The target is an AlpA family transcriptional regulator from Gammaproteobacteria.

Target sequence: MTNTNLQTYLTRKEVLTRYGIGNTTLYRWMNDEDIQFPKSYSMGIRCARWKITELEEWEQQRKAAND

Starting nanobody (VHH): EVQLVESGGGLVQPGGSLRLSCAASGRTSRIRSMAWFRQAPGQEREFVAGILWSDGSTLYADSVRGRFTNSRDNSKNTLYLQMNSLRAEDTAVYYCAAGETTNLAGVSRPWLFFYWGQGTLVTVSS

Predicted complex (target, then binder):
């Protein structure tokens, strides 16, 4: 069951794994005006999530910039 | 800021060898991975070989496996690419890239690399 599908949000750990980075790098990417990594959504106390469609859009922007 | 300078490109006959170098300077402490990409005229940029800086783990594109060897010199912050058994289809501008990914699978994704050299031309022609 590959549900490519409709997993709308990723946890911090899933984002770190997706890009092979650590928390410090993720924080810097989120706050860098030139990188413009997507902001997280708060889903509760200490519960940040990233929207997969926004991550995919950012990836496409990066691919276009690196063509 | 990280600066990358490639060298070692040139003209070589099929079957020949070349050794490319990529020297990193500046904020090299941010570097967690480095890779070689190449681009032939009219083609998209292609992954060649990548290395994790922490343990030297290396990933190669299938088209170069067994012919090219990545290596590094941590004391000089330099990445090397030994290219043997060169073929005409290896003709391209070779780019060095550096980034922060620590995932070996990620070294093949050029959009994860934020630092790039100017490229060095390798021409394989009889």
């Amino acid at each position: 069951m590959t549900n490519t599908n409709l997993q709308t949000y990723l946890t911090r750990k899933e984002v770190l794994t997706r890009y092979g980075i650590g928390n410090t790098t993720l924080y810097r990417w989120m706050n860098d005006e030139d990188i413009q990594f997507p902001k997280s959504y708060s889903m509760g106390i200490r519960c940040a999530r990233w929207k997969i469609t926004e991550l995919e859009e950012w990836e496409q922007q990066r691919k276009a910039a690196n063509d | 800021e990280v600066q990358l300078v490639e060298s070692g490109g040139g003209l070589v006959q099929p079957g020949g060898s070349l050794r490319l170098s990529c020297a990193a300077s500046g904020r090299t402490s941010r570097i967690r991975s480095m890779a070689w990409f190449r681009q032939a005229p009219g083609q998209e940029r292609e992954f060649v070989a990548g290395i994790l800086w922490s343990d030297g783990s290396t990933l190669y594109a299938d088209s170069v496996r067994g012919r090219f060897t990545n290596s590094r010199d941590n004391s000089k912050n330099t990445l090397y690419l030994q290219m043997n058994s060169l073929r005409a289809e290896d003709t391209a501008v070779y780019y060095c890239a550096a980034g922060e990914t620590t995932n070996l699978a990620g070294v093949s994704r050029p959009w994860l690399f934020f630092y790039w050299g100017q490229g060095t031309l390798v021409t394989v022609s009889s």

Nothing here is measured in a lab: both the structures and the effect of each swap are computer predictions.

The first design makes the swap F114W in the nanobody's CDR3 loop (numbering runs sequentially along each chain). Phe114 rests against the target's Trp29, Ile35 and Arg62. The F114W variant probably binds less strongly than the starting nanobody. It has no reliable modelled pose, so its contacts can't be read, but the larger indole may not fit the space that holds a phenyl ring.

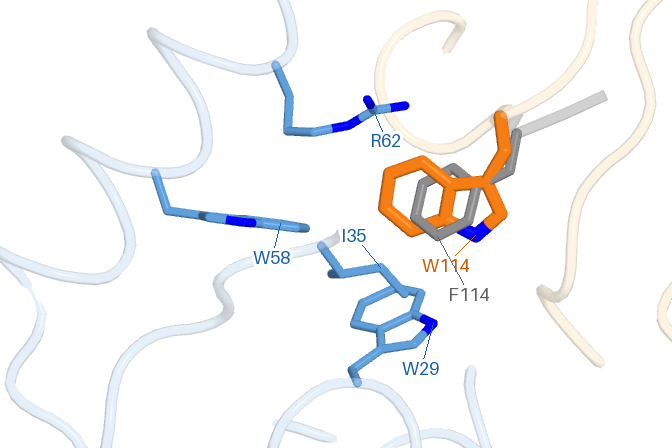
F114W beside target Trp29, Ile35, Trp58 and Arg62, with the old side chain in gray, the new one in orange and target residues in blue. Throughout, dashed lines are the polar contacts of just the one model drawn; the text goes by what most predictions agree on, which may be fewer bonds.

Again from the starting sequence, the next design combines F113Y and F114Y. Phe113 hydrogen-bonds to target Arg62 through its backbone, next to Phe114 and its largely hydrophobic contacts. The predicted consequence for complex formation is a loss, and the nanobody's placement becomes uncertain. Burying a hydroxyl at 114 could be costly, though either tyrosine might be responsible.

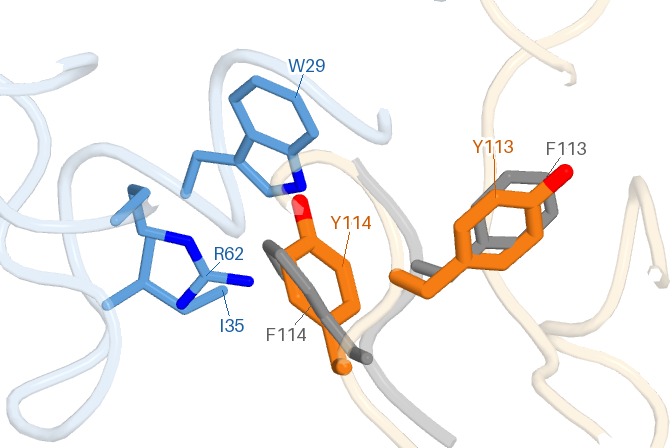
F113Y and F114Y with target Trp29, Ile35 and Arg62.

Another design pairs N103S with F114W. Asn103, also in CDR3, only grazes target Thr17 and Gly20, while Phe114 has the packing described above. The computed affinity trails that of the starting nanobody, and no dependable pose emerges. F114W is unfavorable alone, so all we learn about the serine is that it doesn't rescue the tryptophan.

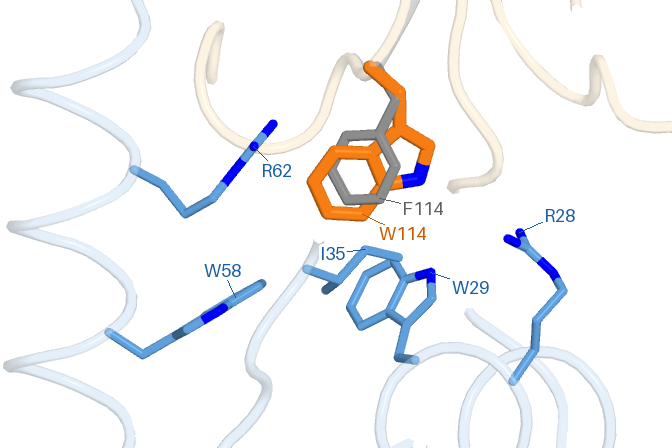
F114W among target Arg28, Trp29, Ile35, Trp58 and Arg62.

G106M puts a side chain on a CDR3 glycine that has no consistent contact with the target. This variant is predicted to perform better than the starting nanobody and becomes the best design so far. Met106 brushes target Arg18 and Tyr19. A flexible, nonpolar side chain can lie along an aromatic ring or the carbon stem of an arginine, so a little extra buried surface is a plausible reason.

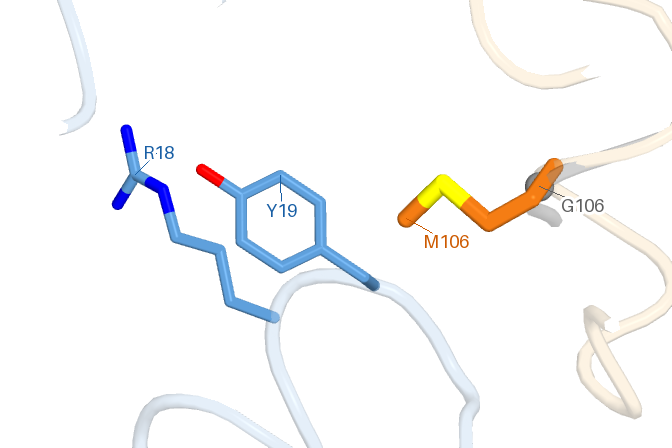
G106M next to target Arg18 and Tyr19.

With Met106 carried forward, L112R changes a CDR3 leucine that lightly touches target Tyr19 and Trp29. Predicted engagement of the target wanes sharply, and the swap is dropped. The complex can't be modelled with confidence. A long, charged side chain may be a poor substitute for a compact hydrophobic one beside those two rings.

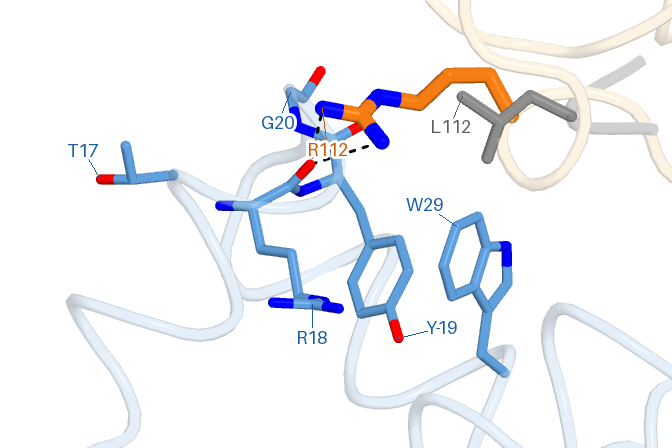
L112R with target Thr17, Arg18, Tyr19, Gly20 and Trp29.

L112S replaces the same leucine, near target Tyr19 and Trp29, with a small polar residue. This variant probably binds far less strongly than the best design so far, and it too lacks a trustworthy pose. Bulk and charge can't explain both arginine and serine. The likelier common cause is loss of the leucine's hydrophobic surface, which may help shape CDR3 more than its light target contacts suggest.

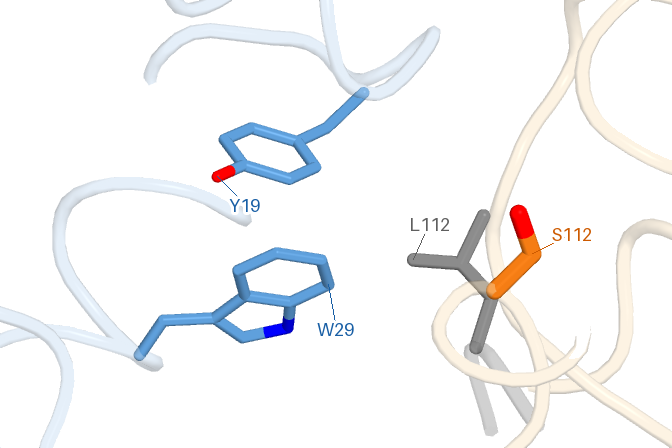
L112S beside target Tyr19 and Trp29.

The next design changes two CDR3 residues, with T102I and W111P. Thr102 hydrogen-bonds to the backbone of target Gly20 through both its own backbone and its side chain. Trp111 lies across target Tyr19, Glu59, Arg62, Lys63 and Asn66, and its backbone hydrogen-bonds to Arg62. For complex formation, the pair means a predicted loss relative to the best design so far. There is no reliable pose to inspect. Proline removes a broad ring and constrains the backbone, while isoleucine removes a hydroxyl, and this design can't separate those effects.

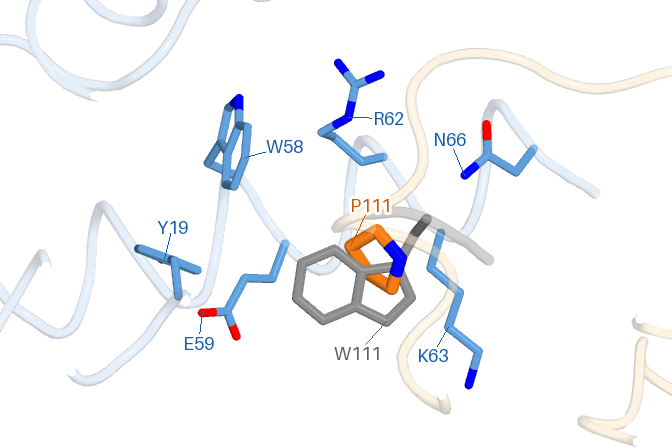
W111P with target Tyr19, Trp58, Glu59, Arg62, Lys63 and Asn66.

W111L changes only that widely packed tryptophan and keeps the position hydrophobic. Its modelled affinity falls short of that of the best design so far, so Trp111 stays. Leu111 retains the backbone hydrogen bond to target Arg62 but loses the packing. Hydrophobicity alone seems insufficient here, presumably because it takes a large, flat side chain to span this surface.

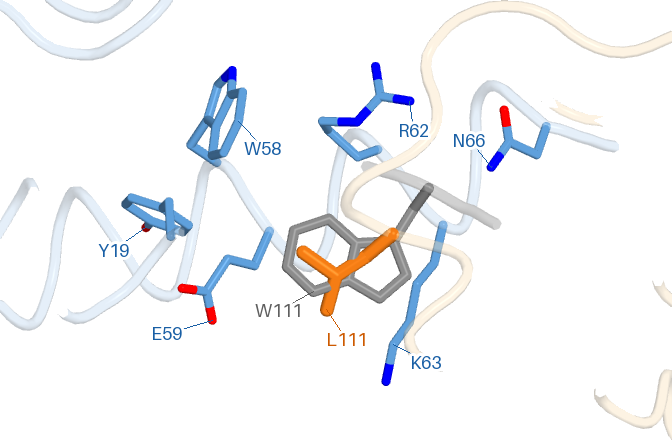
W111L with target Tyr19, Trp58, Glu59, Arg62, Lys63 and Asn66.

T102K replaces the threonine whose backbone and hydroxyl both bond to target Gly20. Against the target, this variant is expected to outperform the best design so far, and it is carried forward with Met106. Lys102 keeps the backbone-to-backbone bond, gives up the side-chain bond and now leans on target Ile21. Lysine has a long hydrocarbon stem beneath its charge, and that packing probably more than repays the lost hydroxyl.

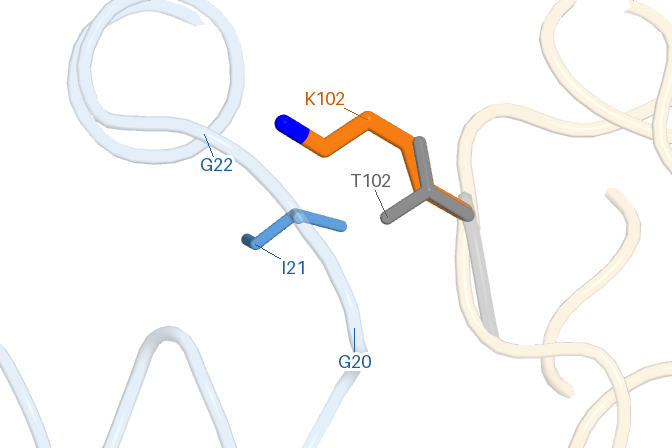
T102K along target Gly20, Ile21 and Gly22.

Next door in CDR3, T101H alters a threonine that hydrogen-bonds to the backbone of target Tyr19 and Gly20. Modelled engagement weakens compared with the best design so far. His101 merely skims target Tyr19, Gly20 and Ile21. Elsewhere, Lys102 loses its packing against target Ile21, and Met106 its packing against target Arg18. The ring apparently can't reproduce the short hydroxyl's bonds and may nudge the surrounding loop out of place.

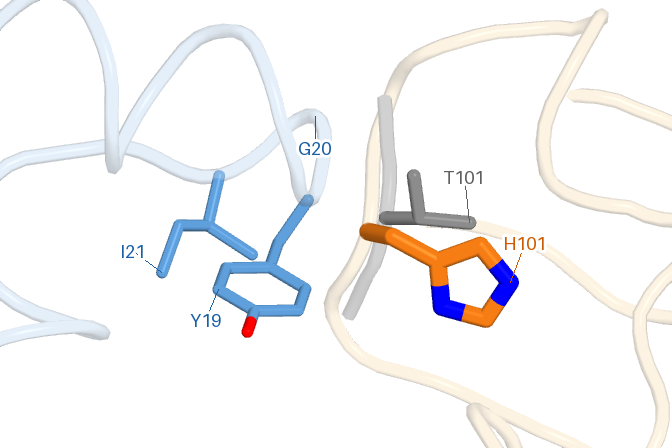
T101H near target Tyr19, Gly20 and Ile21.

A105D introduces a negative charge at a CDR3 alanine with no persistent target contact. The variant probably binds about as strongly as the best design so far, and it isn't adopted. Asp105 makes no steady contact either, which likely explains the tolerance. The nanobody's Glu100 gains a hydrogen bond to target Trp29, without an evident net benefit.

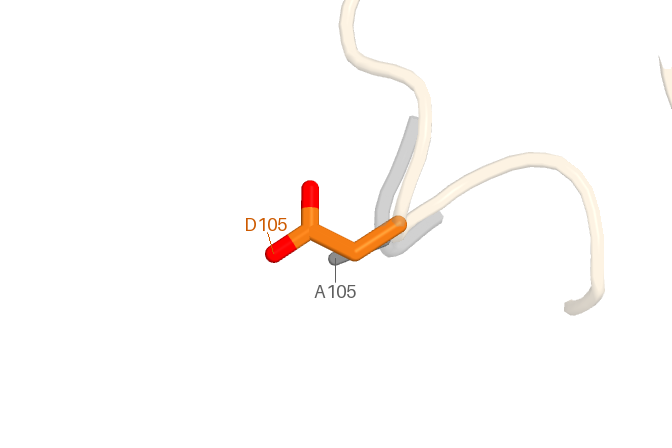
A105D, with no target residue close enough to be drawn.

T101P returns to the threonine that bonds to the target backbone at Tyr19 and Gly20. The computed effect on complex formation is a large loss against the best design so far, with no convincing pose. Like histidine, proline lacks the threonine's hydroxyl. It also removes a backbone NH and restricts the loop's shape, which may explain the heavier penalty.

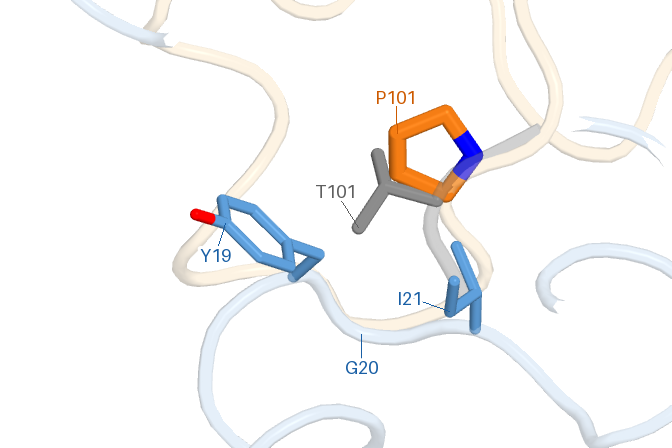
T101P beside target Tyr19, Gly20 and Ile21.

E100W changes a CDR3 glutamate that forms a salt bridge with target Arg28 and both packs against and hydrogen-bonds to target Thr25. The predicted affinity lies far below that of the best design so far. Trp100 still contacts Thr25, but both polar interactions disappear, and Lys102 no longer packs against target Ile21. A bulky ring in this polar spot may both forfeit bonds and displace its neighbors.

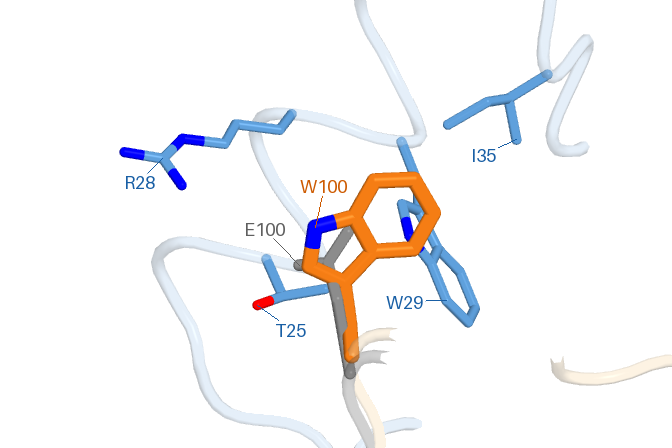
E100W among target Thr25, Arg28, Trp29 and Ile35.

R109W and P110N come together in the next design, both in CDR3. Arg109 has no regular target contact, and Pro110 just reaches target Asn66. The variant is predicted to perform better than the best design so far, so both swaps join Lys102 and Met106. Trp109 grazes target Arg18, and Asn110 touches Asn66 as lightly as the proline did. These contacts hardly explain the gain. Removing a positive charge near Arg18 or freeing the backbone could help, but neither swap is tested alone.

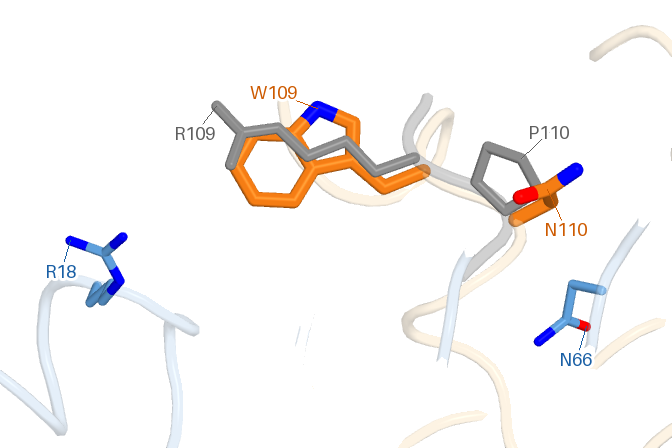
R109W and P110N with target Arg18 and Asn66.

On that background comes a design with M106P and N110E. Met106 by now nestles against target Arg18, Tyr19 and Gly20, while Asn110 remains at the edge of target Asn66. Predicted engagement drops steeply, and neither swap is kept. Pro106 makes only glancing contact with Arg18 and Tyr19, and Glu110 still brushes Asn66. The nanobody's framework Arg45 gains a hydrogen bond to the Asn66 backbone, which evidently doesn't compensate. Lost methionine packing is a reasonable suspect, but a stiffer loop or the new charge could also contribute.

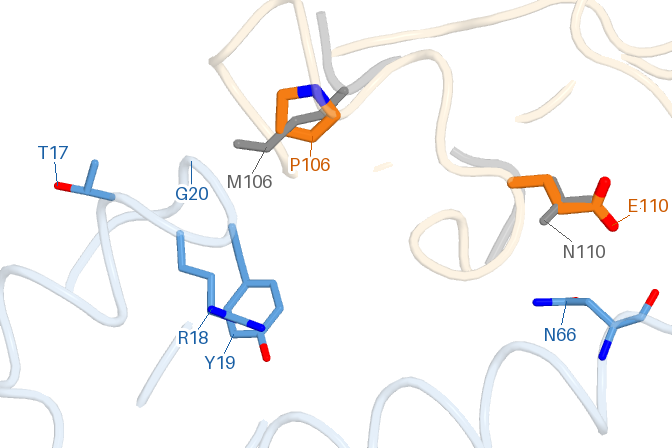
M106P and N110E with target Thr17, Arg18, Tyr19, Gly20 and Asn66.

E100Q puts a neutral amide of similar size in place of the glutamate that bonds to target Thr25 and Arg28. The variant probably binds about as strongly as the best design so far, which keeps Glu100. Gln100 loses the salt bridge and the hydrogen bond to Thr25, yet still packs against that threonine and gains a hydrogen bond to target Trp29. The salt bridge therefore looks replaceable, which suggests that tryptophan's trouble here involves its bulk or its lack of a substitute bond.

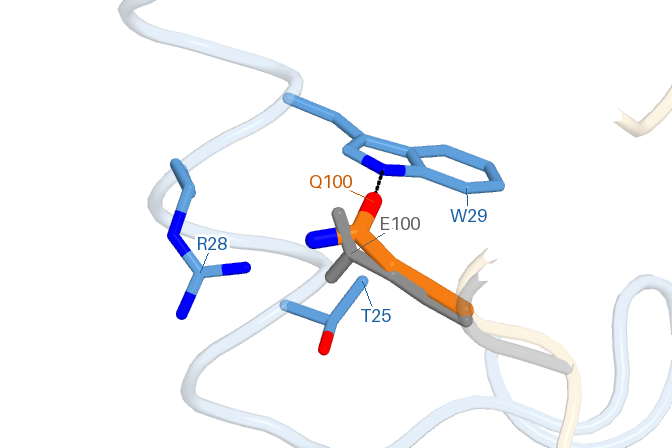
E100Q near target Thr25, Arg28 and Trp29.

The best design overall carries T102K, G106M, R109W and P110N. It is predicted to bind far better than the starting nanobody, although confidence in its modelled interface is only moderate.

Final sequence: EVQLVESGGGLVQPGGSLRLSCAASGRTSRIRSMAWFRQAPGQEREFVAGILWSDGSTLYADSVRGRFTNSRDNSKNTLYLQMNSLRAEDTAVYYCAAGETKNLAMVSWNWLFFYWGQGTLVTVSS

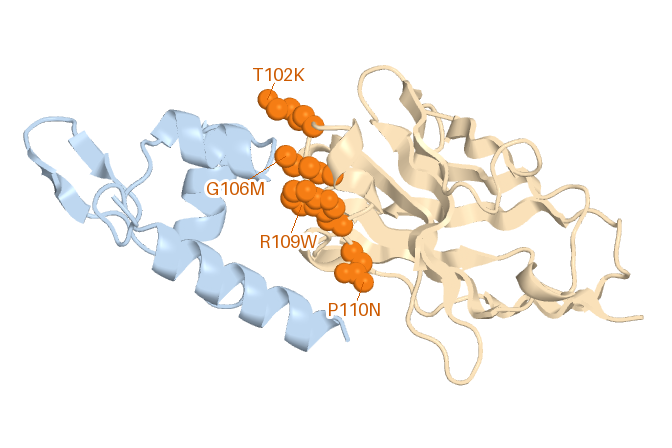
The whole final complex, with the target in pale blue, the nanobody in pale orange and the side chains that differ from the start as orange spheres.

For this target, the predictions favor an interface carried almost entirely by CDR3. One stretch is hydrophobic: a broad aromatic at 111 covering target Tyr19 and the helix from Glu59 to Asn66, leucine at 112 beside Tyr19, and phenylalanine at 114 against target Trp29, Ile35, Trp58 and Arg62. The nanobody backbone at 111 and 113 also holds Arg62 through hydrogen bonds.

The other stretch depends more on polar fit. The predictions favor glutamate or glutamine at 100 against target Thr25, threonine at 101 bonding to the backbone of target Tyr19, and lysine at 102, which pairs its backbone with target Gly20 while packing against Ile21. Methionine at 106 adds contact around target Arg18 and Tyr19, and Trp109 with Asn110 is favored as a pair, for unclear reasons. Position 105 tolerates aspartate.

The predictions argue against arginine or serine at 112, histidine or proline at 101, tryptophan at 100 or 114, and shrinking 111 to leucine. Designs with proline at 106 or 111, or tyrosines at 113 and 114, also fare worse, though those swaps appear only in combinations. Overall, the modelled gains come from keeping the hydrophobic anchors and the bonds made by the nanobody's backbone while changing the side chains around them.